Scientist: The target is a DUF4329 domain-containing protein from Roseovarius: MRIIAFLALLAATPSAAPAQTADEIGVARHVLSQAQARSVAENREYCGYIGYTAAGQLATTRPRRGHLNYCQPSWPEGLRVVASWHTHGAYDDNAWSEVPTVNDIRADKGEGINGYVGTPAGRLWFLDTRRMEVRQLCSPGCIPADPRHVMGAEGPIARAYTLRELMRREAAQFP

The starting nanobody, numbered sequentially rather than by an antibody scheme, is: EVQLVESGGGLVQAGGSLRLSCVASGITISDDFMAWYRQPPGNERDWVATIGGGLTFYADSVKGRFTVSRDNAKNTLYLQMNSLEPEDTATYYCWDLDDYIWGQGTLVTVSS

This is the structural model for those sequences.
Amino acid sequence: MRIIAFLALLAATPSAAPAQTADEIGVARHVLSQAQARSVAENREYCGYIGYTAAGQLATTRPRRGHLNYCQPSWPEGLRVVASWHTHGAYDDNAWSEVPTVNDIRADKGEGINGYVGTPAGRLWFLDTRRMEVRQLCSPGCIPADPRHVMGAEGPIARAYTLRELMRREAAQFP
Amino acid sequence: EVQLVESGGGLVQAGGSLRLSCVASGITISDDFMAWYRQPPGNERDWVATIGGGLTFYADSVKGRFTVSRDNAKNTLYLQMNSLEPEDTATYYCWDLDDYIWGQGTLVTVSS
């Protein structure tokens, strides 16, 4: 995989990501639904961006195949990027992949965009970098889910987490 | 020329069954991730089922009633639909996730 040198300082991020729209949610659900089966089958993250073409149409980049727990897509030419998207691979008995990470939302914030995460159980998350919160847009199974997923085996998963709650969750995992 | 052509749609009574086919030409689909989507009248296209990587995936609304499969010798993707309900009324499309192509669709109408 190519390591992408991010030029955050030169491509200064706007102070706020564009507001989410219903069309954007539909595009995110579509691209994540397309990537999810392969992500699960290969136990690898897939990622990309959502943005507007010069003609004002929403489009996505082609999925990039990442690693077990990391994926960095190339910043696209010809799109005004509004959000990133990525998957979290296959279901794992530790279940930490069912919630976006602190790093997920911080990366999107640093790029001046929002994010979408598809998880192994088929949850679809929106990463709101304006509020620094993550929230489920739909319940498990709304995008393709790992058929090995057992509902409830991962313990309780909240419908939303603030950044502080995510930090607390991750600190509790690795005392 | 690369094409996916769906067939097998029609009018069926609730509780009935249909088998949809999607024949690929110009490409080989045996190792591809393939999916079925459906578009109910006046609504957006919804994911139904996916096959690939030795796994099958189903939307909750069809799980237990629909089965996705393929026949590599015929280069054909199938959707077996059992216990059909009026809510299953839609145009059904096959989709090749690897080559990013859609078929033309086949209409399924389930009468109550």
């Amino acid at each position: 995989m190519r390591i992408i040198a991010f030029l955050a300082l030169l491509a200064a991020t706007p102070s706020a990501a564009p507001a989410q729209t219903a069309d954007e949610i539909g595009v995110a659900r579509h691209v994540l639904s397309q990537a999810q089966a392969r992500s699960v089958a290969e136990n690898r993250e897939y990622c990309g961006y959502i943005g507007y073409t010069a003609a004002g149409q929403l489009a996505t980049t082609r999925p990039r195949r990442g690693h077990l727990n990391y994926c960095q897509p190339s910043w696209p030419e010809g799109l005004r990027v509004v959000a990133s998207w990525h998957t979290h691979g296959a279901y794992d008995d530790n279940a930490w992949s069912e919630v976006p990470t602190v790093n997920d939302i911080r990366a999107d914030k640093g790029e001046g965009i929002n994010g979408y995460v598809g998880t192994p159980a088929g949850r679809l998350w929106f990463l709101d970098t304006r509020r620094m919160e993550v929230r489920q847009l739909c319940s498990p199974g709304c995008i393709p889910a790992d058929p090995r997923h057992v509902m409830g085996a991962e313990g309780p998963i909240a419908r939303a987490y603030t950044l502080r709650e995510l930090m607390r969750r991750e600190a509790a995992q690795f005392p | 020329e690369v094409q996916l052509v769906e067939s097998g749609g029609g009018l069926v009574q609730a509780g009935g069954s249909l088998r949809l086919s999607c024949v690929a030409s110009g490409i080989t689909i045996s190792d591809d991730f393939m999916a079925w989507y459906r578009q109910p009248p006046g609504n957006e296209r919804d994911w139904v089922a996916t096959i690939g990587g030795g796994l099958t995936f189903y939307a909750d609304s069809v799980k237990g009633r629909f089965t996705v499969s393929r026949d590599n010798a015929k280069n054909t993707l199938y959707l077996q639909m059992n216990s059909l309900e009026p809510e299953d009324t839609a145009t059904y499309y096959c989709w090749d996730l690897d080559d990013y192509i859609w078929g033309q669709g086949t209409l399924v109408t389930v009468s109550s």

Where does it sit?

Colleague: The structures and effects on binding described here are all computed, with none measured in a laboratory. The site combines a helical stretch of the target, from Arg29 to Ala41, with loops carrying Arg62 and Pro140 to Arg148. The binder's Phe33, Thr50, Leu55 and Phe57 cover the target's Ala37 and Ala41, and its Trp47 rests on Pro144. From CDR3, Trp95 and Leu97 touch the target's Gln34, Asp98 forms a salt bridge with Arg38, and Tyr100 lies against Arg62.

Scientist: Taking that design as the parent, does Asp98Tyr + Tyr100Val bind better or worse?

Colleague: Far worse, by prediction, with no reliable pose. The variant gives up both the negative charge facing Arg38 and the ring against Arg62, and either loss could matter.

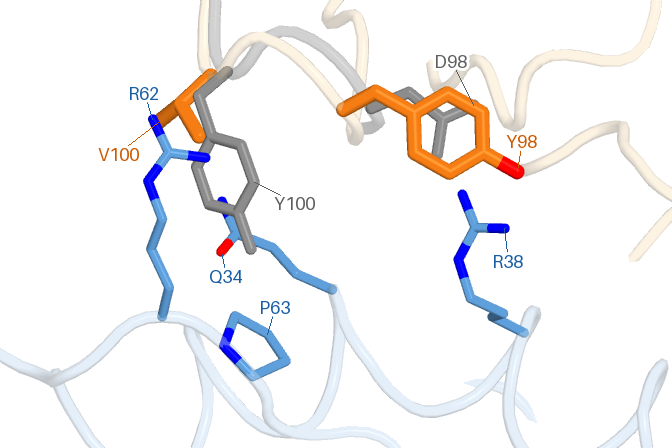
Asp98Tyr + Tyr100Val overlaid on the parent's pose near Gln34, Arg38, Arg62 and Pro63, with old side chains gray, new ones orange and target residues blue. In every panel, a dashed line is a polar contact in that particular model; the text counts only contacts that most of the models share.

Scientist: Is Leu55Ile + Asp98Gln stronger or weaker?

Colleague: Much weaker in the model, and its placement is uncertain. Glutamine cannot keep the salt bridge to Arg38, while isoleucine branches nearer the backbone than the CDR2 leucine that lies on the target's Ala41 and Pro147.

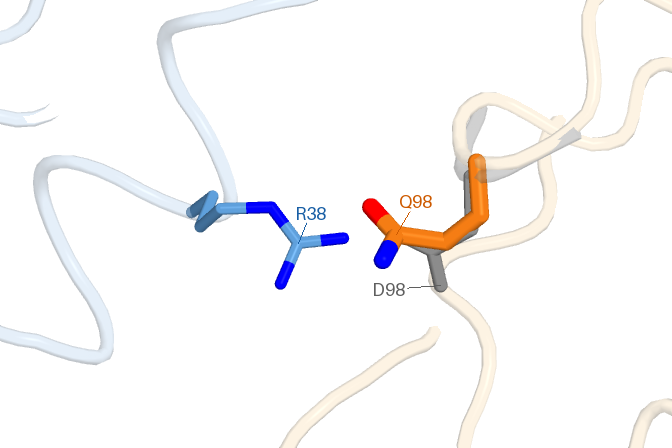
Asp98Gln overlaid on the parent's pose beside the target's Arg38.

Scientist: Should Gly53Lys + Tyr100Phe go into affinity maturation?

Colleague: No, it is predicted to undermine binding, and no pose is dependable. Gly53 in CDR2 only grazes the target's Ala41, so lysine may crowd that spot. Phenylalanine also removes the hydroxyl from the ring beside Arg62.

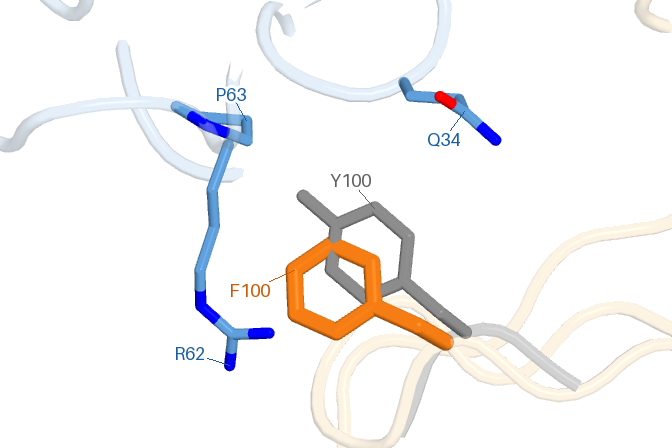
Tyr100Phe with the target's Gln34, Arg62 and Pro63.

Scientist: Does Thr50Met + Leu55Met give the target a stronger partner?

Colleague: Yes, a far stronger one is predicted, and it becomes the parent. Thr50 touches only the target's Ala37, whereas Met50 also reaches Pro144. Met55 keeps Ala41 and Pro147 and adds Val40. Long, flexible, nonpolar side chains plausibly fill the space between helix and loop better. The binder's framework Asp46 also gains a salt bridge with Arg29.

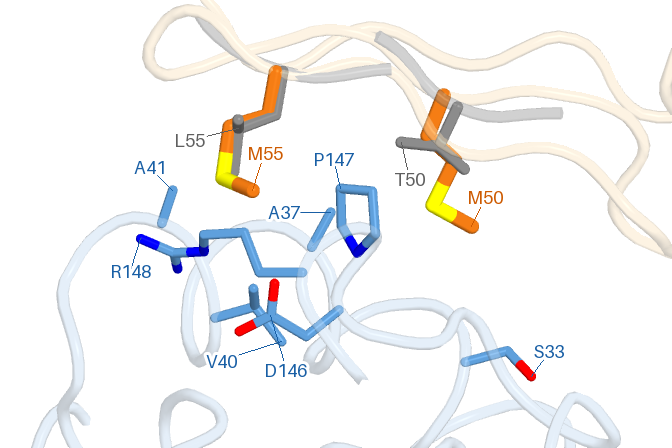
Thr50Met + Leu55Met among the target's Ala37, Val40, Ala41 and Pro147.

Scientist: Briefly, Met50Thr + Tyr100Phe and binding?

Colleague: Predicted to impair it severely. Thr50 loses Pro144, Phe100 has no lasting hold on the target, and the bridge from Asp46 to Arg29 disappears. The binder's Trp102 picks up His30, apparently too little to compensate.

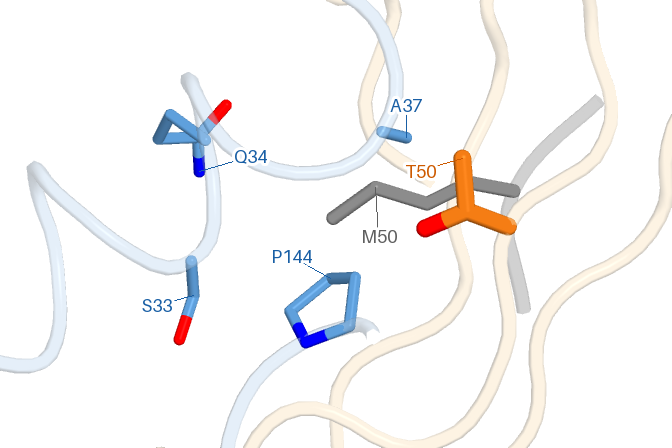
Met50Thr with the target's Ser33, Gln34, Ala37 and Pro144.

Scientist: Does Phe33Tyr + Gly53Asn leave binding better or worse than the parent's?

Colleague: Far worse, as modelled. Tyr33 in CDR1 stays on the target's Ala37, Arg38 and Ala41 and adds a hydrogen bond to Glu42. Asn53 bonds to the backbone of Ala41, and the backbone of the binder's Leu97 to Arg38. These gains don't explain the result, though polar groups do pay a price for leaving water.

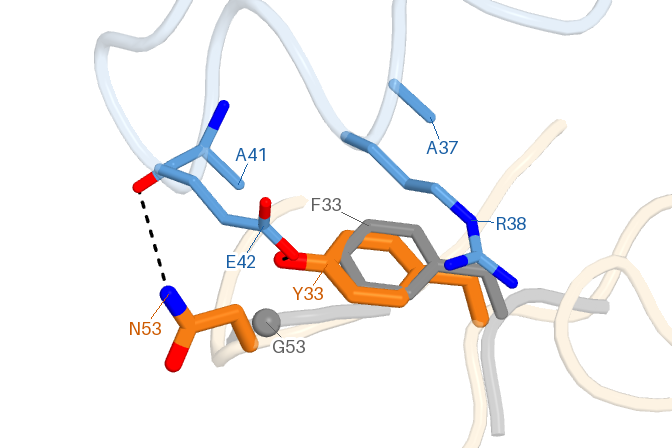
Phe33Tyr + Gly53Asn with the target's Ala37, Arg38, Ala41 and Glu42.

Scientist: Which word fits Phe57Pro + Leu97Phe, stronger or weaker?

Colleague: Weaker, by a wide predicted margin, without a credible pose. The parent's Phe57, in CDR2, spans the target's Ala37, Val40, Pro144, Ala145 and Pro147. Proline offers much less surface and constrains the backbone. The bulkier Phe97 may also fit poorly by Gln34.

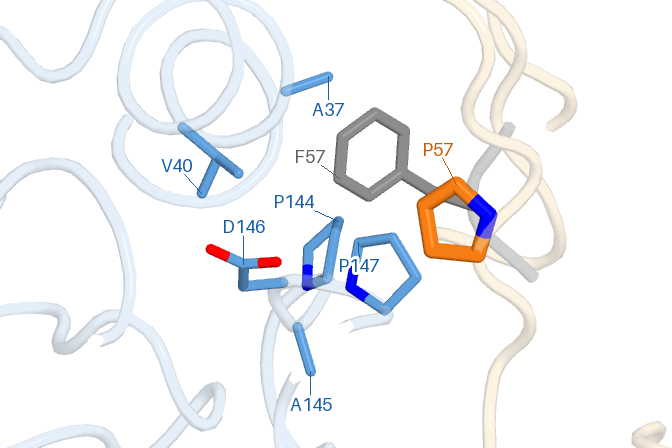
Phe57Pro with the target's Ala37, Val40 and Pro144 to Pro147.

Scientist: Is Phe33Tyr + Trp95Tyr worth taking forward?

Colleague: No, it is expected to weaken binding greatly, and the model cannot place it firmly. Trp95 only brushes the target's Gln34 in this parent, so it may matter more for supporting CDR3. The hydroxyl added at 33 is just as plausible a cause.

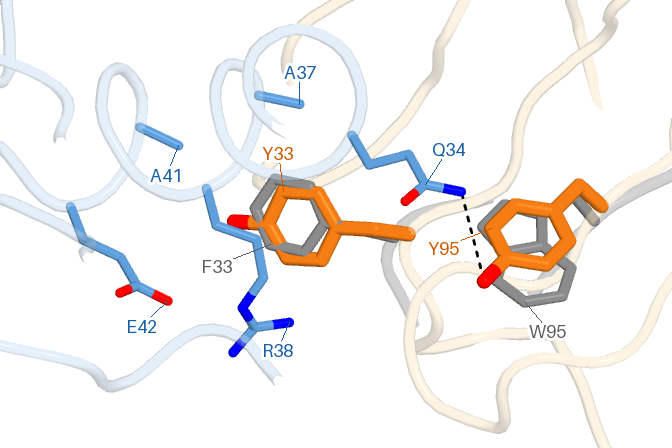
Phe33Tyr + Trp95Tyr with the target's Gln34, Ala37, Arg38 and Ala41.

Scientist: Would Met50Thr + Met55Arg make a stronger partner?

Colleague: No, a far weaker one by prediction, with no settled pose. Position 50 shortens away from Pro144, and position 55 brings a charge to the nonpolar patch of Val40, Ala41 and Pro147.

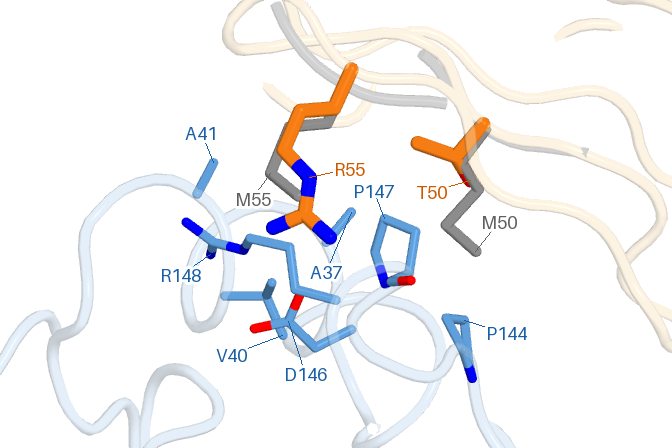
Met50Thr + Met55Arg overlaid on the parent's pose near the target's Ala37, Val40, Ala41, Pro144 and Pro147.

Scientist: What does Phe33Tyr + Met50Val do to binding?

Colleague: It impairs it in the model. Tyr33 keeps the same neighbours as phenylalanine. Val50 holds Ala37 but loses Pro144, as threonine does, which suggests that position 50 needs length as well as nonpolar character. Tyr33 may share the blame.

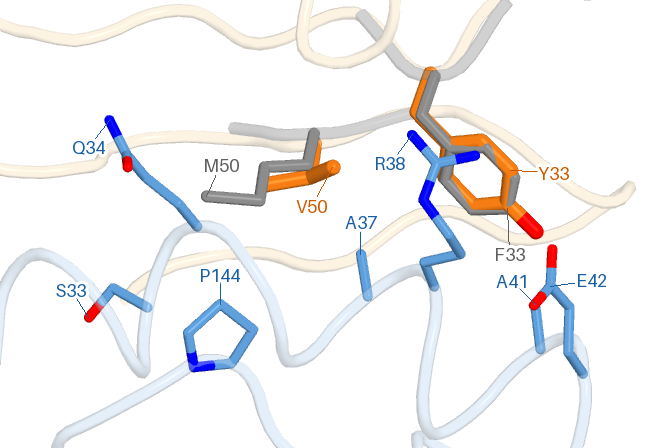
Phe33Tyr + Met50Val with the target's Ala37, Arg38, Ala41 and Pro144.

Scientist: Better or worse with Gly52Phe + Leu97Phe?

Colleague: Predicted binding is far worse, and no clear pose emerges. Gly52 in CDR2 sits at the edge of the target's Ala41, and Leu97 lies on Gln34. Either place may lack room for a rigid ring.

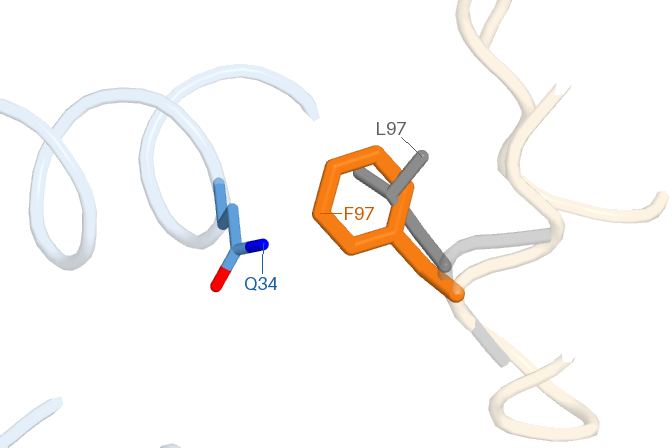
Leu97Phe overlaid on the parent's pose beside the target's Gln34.

Scientist: Stronger or weaker for Phe57Leu + Tyr100Arg?

Colleague: Much weaker, the model says, with the pose in doubt. Leucine stays nonpolar but lacks the flat face that Phe57 presents to the target's prolines. Arg100 would put a positive charge next to the target's Arg62.

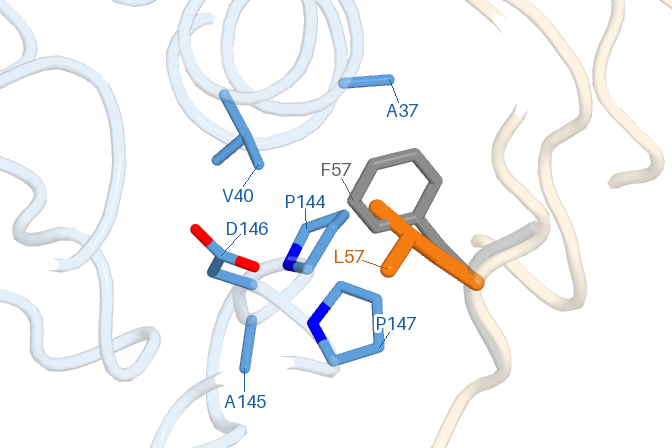
Phe57Leu overlaid on the parent's pose near the target's Ala37, Val40 and Pro144 to Pro147.

Scientist: Does Asp98Ser + Tyr100Thr belong in the maturation round?

Colleague: No, computed binding drops sharply and the placement is unreliable. Small, neutral side chains can probably replace neither the salt bridge to Arg38 nor the ring on Arg62.

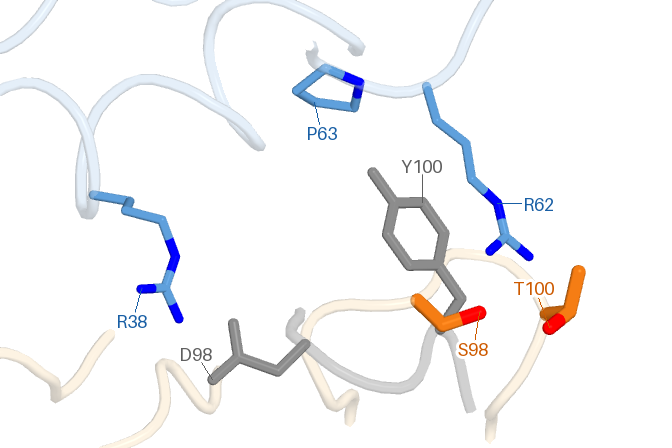
Asp98Ser + Tyr100Thr overlaid on the parent's pose near the target's Arg38, Arg62 and Pro63.

Scientist: Does the target get a stronger partner from Met50Thr + Met55Ile?

Colleague: No, a much weaker one is expected, with no trustworthy pose. Both methionines give way to shorter side chains that branch near the backbone, probably leaving Pro144 and Val40 less well covered.

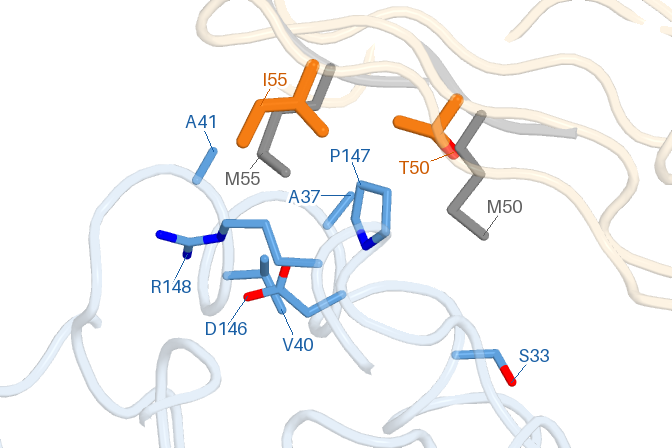
Met50Thr + Met55Ile among the target's Ala37, Val40, Ala41 and Pro147.

Scientist: In short, Phe33Tyr + Leu97Lys and binding?

Colleague: Heavily impaired, by prediction, and the pose is unresolved. Replacing the leucine on Gln34 with lysine puts a positive charge near the target's Arg38, which may repel it. With Tyr33 present too, the cause stays open.

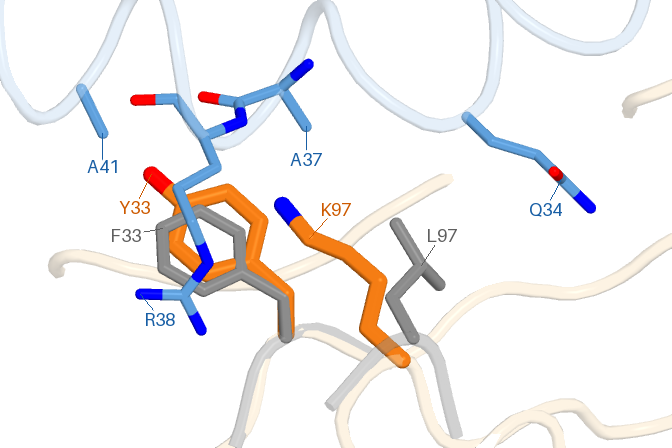
Phe33Tyr + Leu97Lys overlaid on the parent's pose near the target's Gln34, Ala37, Arg38 and Ala41.

Scientist: Does Leu97Asp + Tyr100Trp bind better or worse than the parent?

Colleague: Better, as modelled, so this is now the parent. Asp97 trades the contact with Gln34 for a salt bridge to Arg38, the partner of Asp98. Trp100 keeps Arg62 and extends to Pro63, and the binder's Trp102 touches His30. An acid and a broad ring both suit arginines, so either mutation could be responsible.

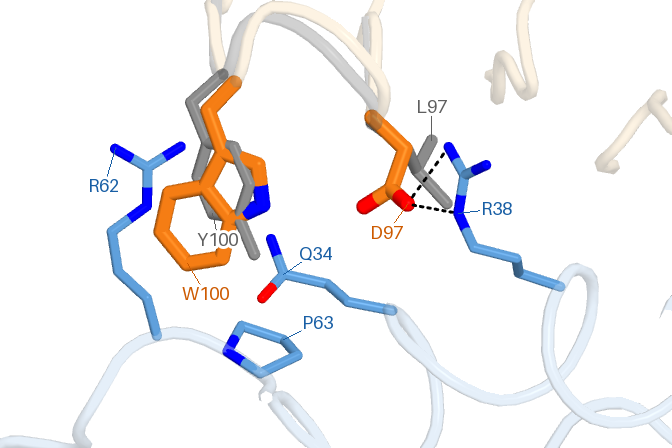
Leu97Asp + Tyr100Trp with the target's Gln34, Arg38, Arg62 and Pro63.

Scientist: Is Phe33Tyr + Trp100Phe the stronger or the weaker binder?

Colleague: Far weaker by prediction, with no convincing pose. The smaller ring at 100 probably covers less of Arg62 and Pro63, and the hydroxyl at 33 may be unwelcome in the packing around Ala37 and Ala41.

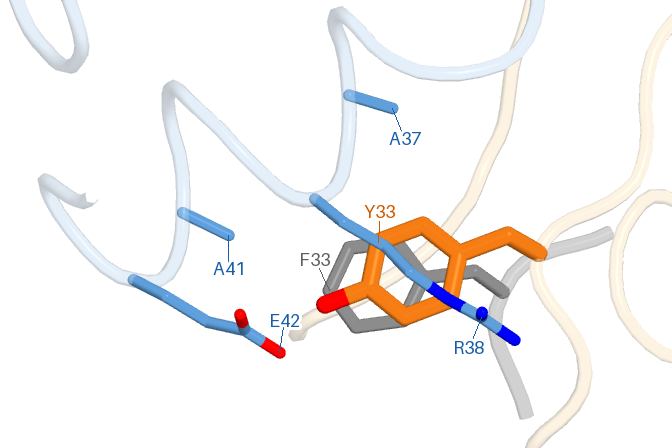
Phe33Tyr with the target's Ala37, Arg38, Ala41 and Glu42.

Scientist: Should Thr28Asp + Met55Leu go forward?

Colleague: Yes, it is predicted to boost binding, and both mutations stay. Position 28 in CDR1 makes no steady contact before or after. Leu55 keeps Ala41 and Pro147 but loses Val40, while the binder's Trp95 and Trp102 let go of Gln34 and His30. The contacts don't account for the gain, but methionine at 55 appears dispensable.

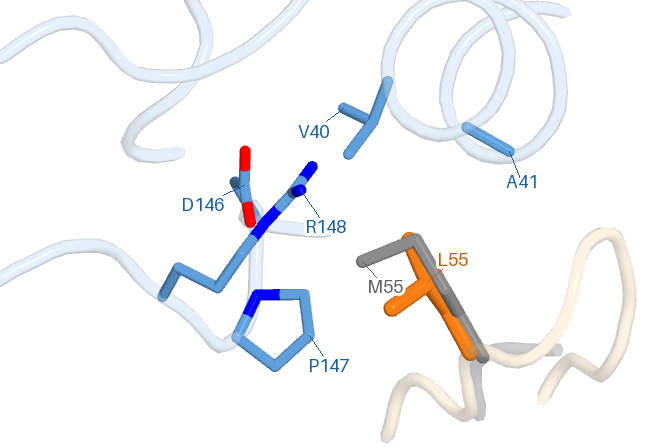
Met55Leu with the target's Val40, Ala41 and Asp146 to Arg148.

Scientist: Which design is best overall?

Colleague: That one, which differs from the start by Thr28Asp + Thr50Met + Leu97Asp + Tyr100Trp. Its predicted binding is far better than the start's, and its interface is modelled with confidence.

Its sequence is: EVQLVESGGGLVQAGGSLRLSCVASGIDISDDFMAWYRQPPGNERDWVAMIGGGLTFYADSVKGRFTVSRDNAKNTLYLQMNSLEPEDTATYYCWDDDDWIWGQGTLVTVSS

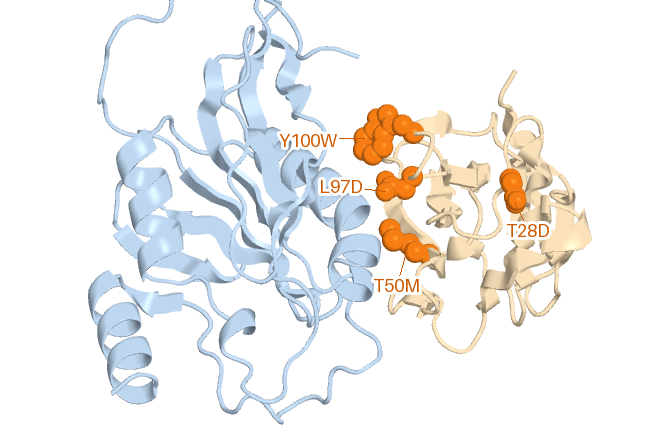
The final complex, with the target pale blue, the binder pale orange and side chains that differ from the start as orange spheres.

Scientist: So what does this target want from a binder?

Colleague: The predictions favor a nonpolar core over the target's Ala37, Val40, Ala41 and the Pro144 to Pro147 loop. That means the rings of Phe33, Trp47 and Phe57, a long side chain such as methionine at 50, and leucine or methionine at 55. Around it they favor partners for the target's arginines: Asp46 for Arg29, Asp97 and Asp98 for Arg38, and tryptophan at 100 against Arg62 and Pro63.

They disfavor shortening 50, losing the ring at 57 or the acid at 98, enlarging the glycines at 52 and 53, and putting positive charges at 55, 97 or 100. Tyrosine at 33 loses in every pairing tried, even when it adds a hydrogen bond. All these mutations come in pairs, so each preference for a single position remains an inference.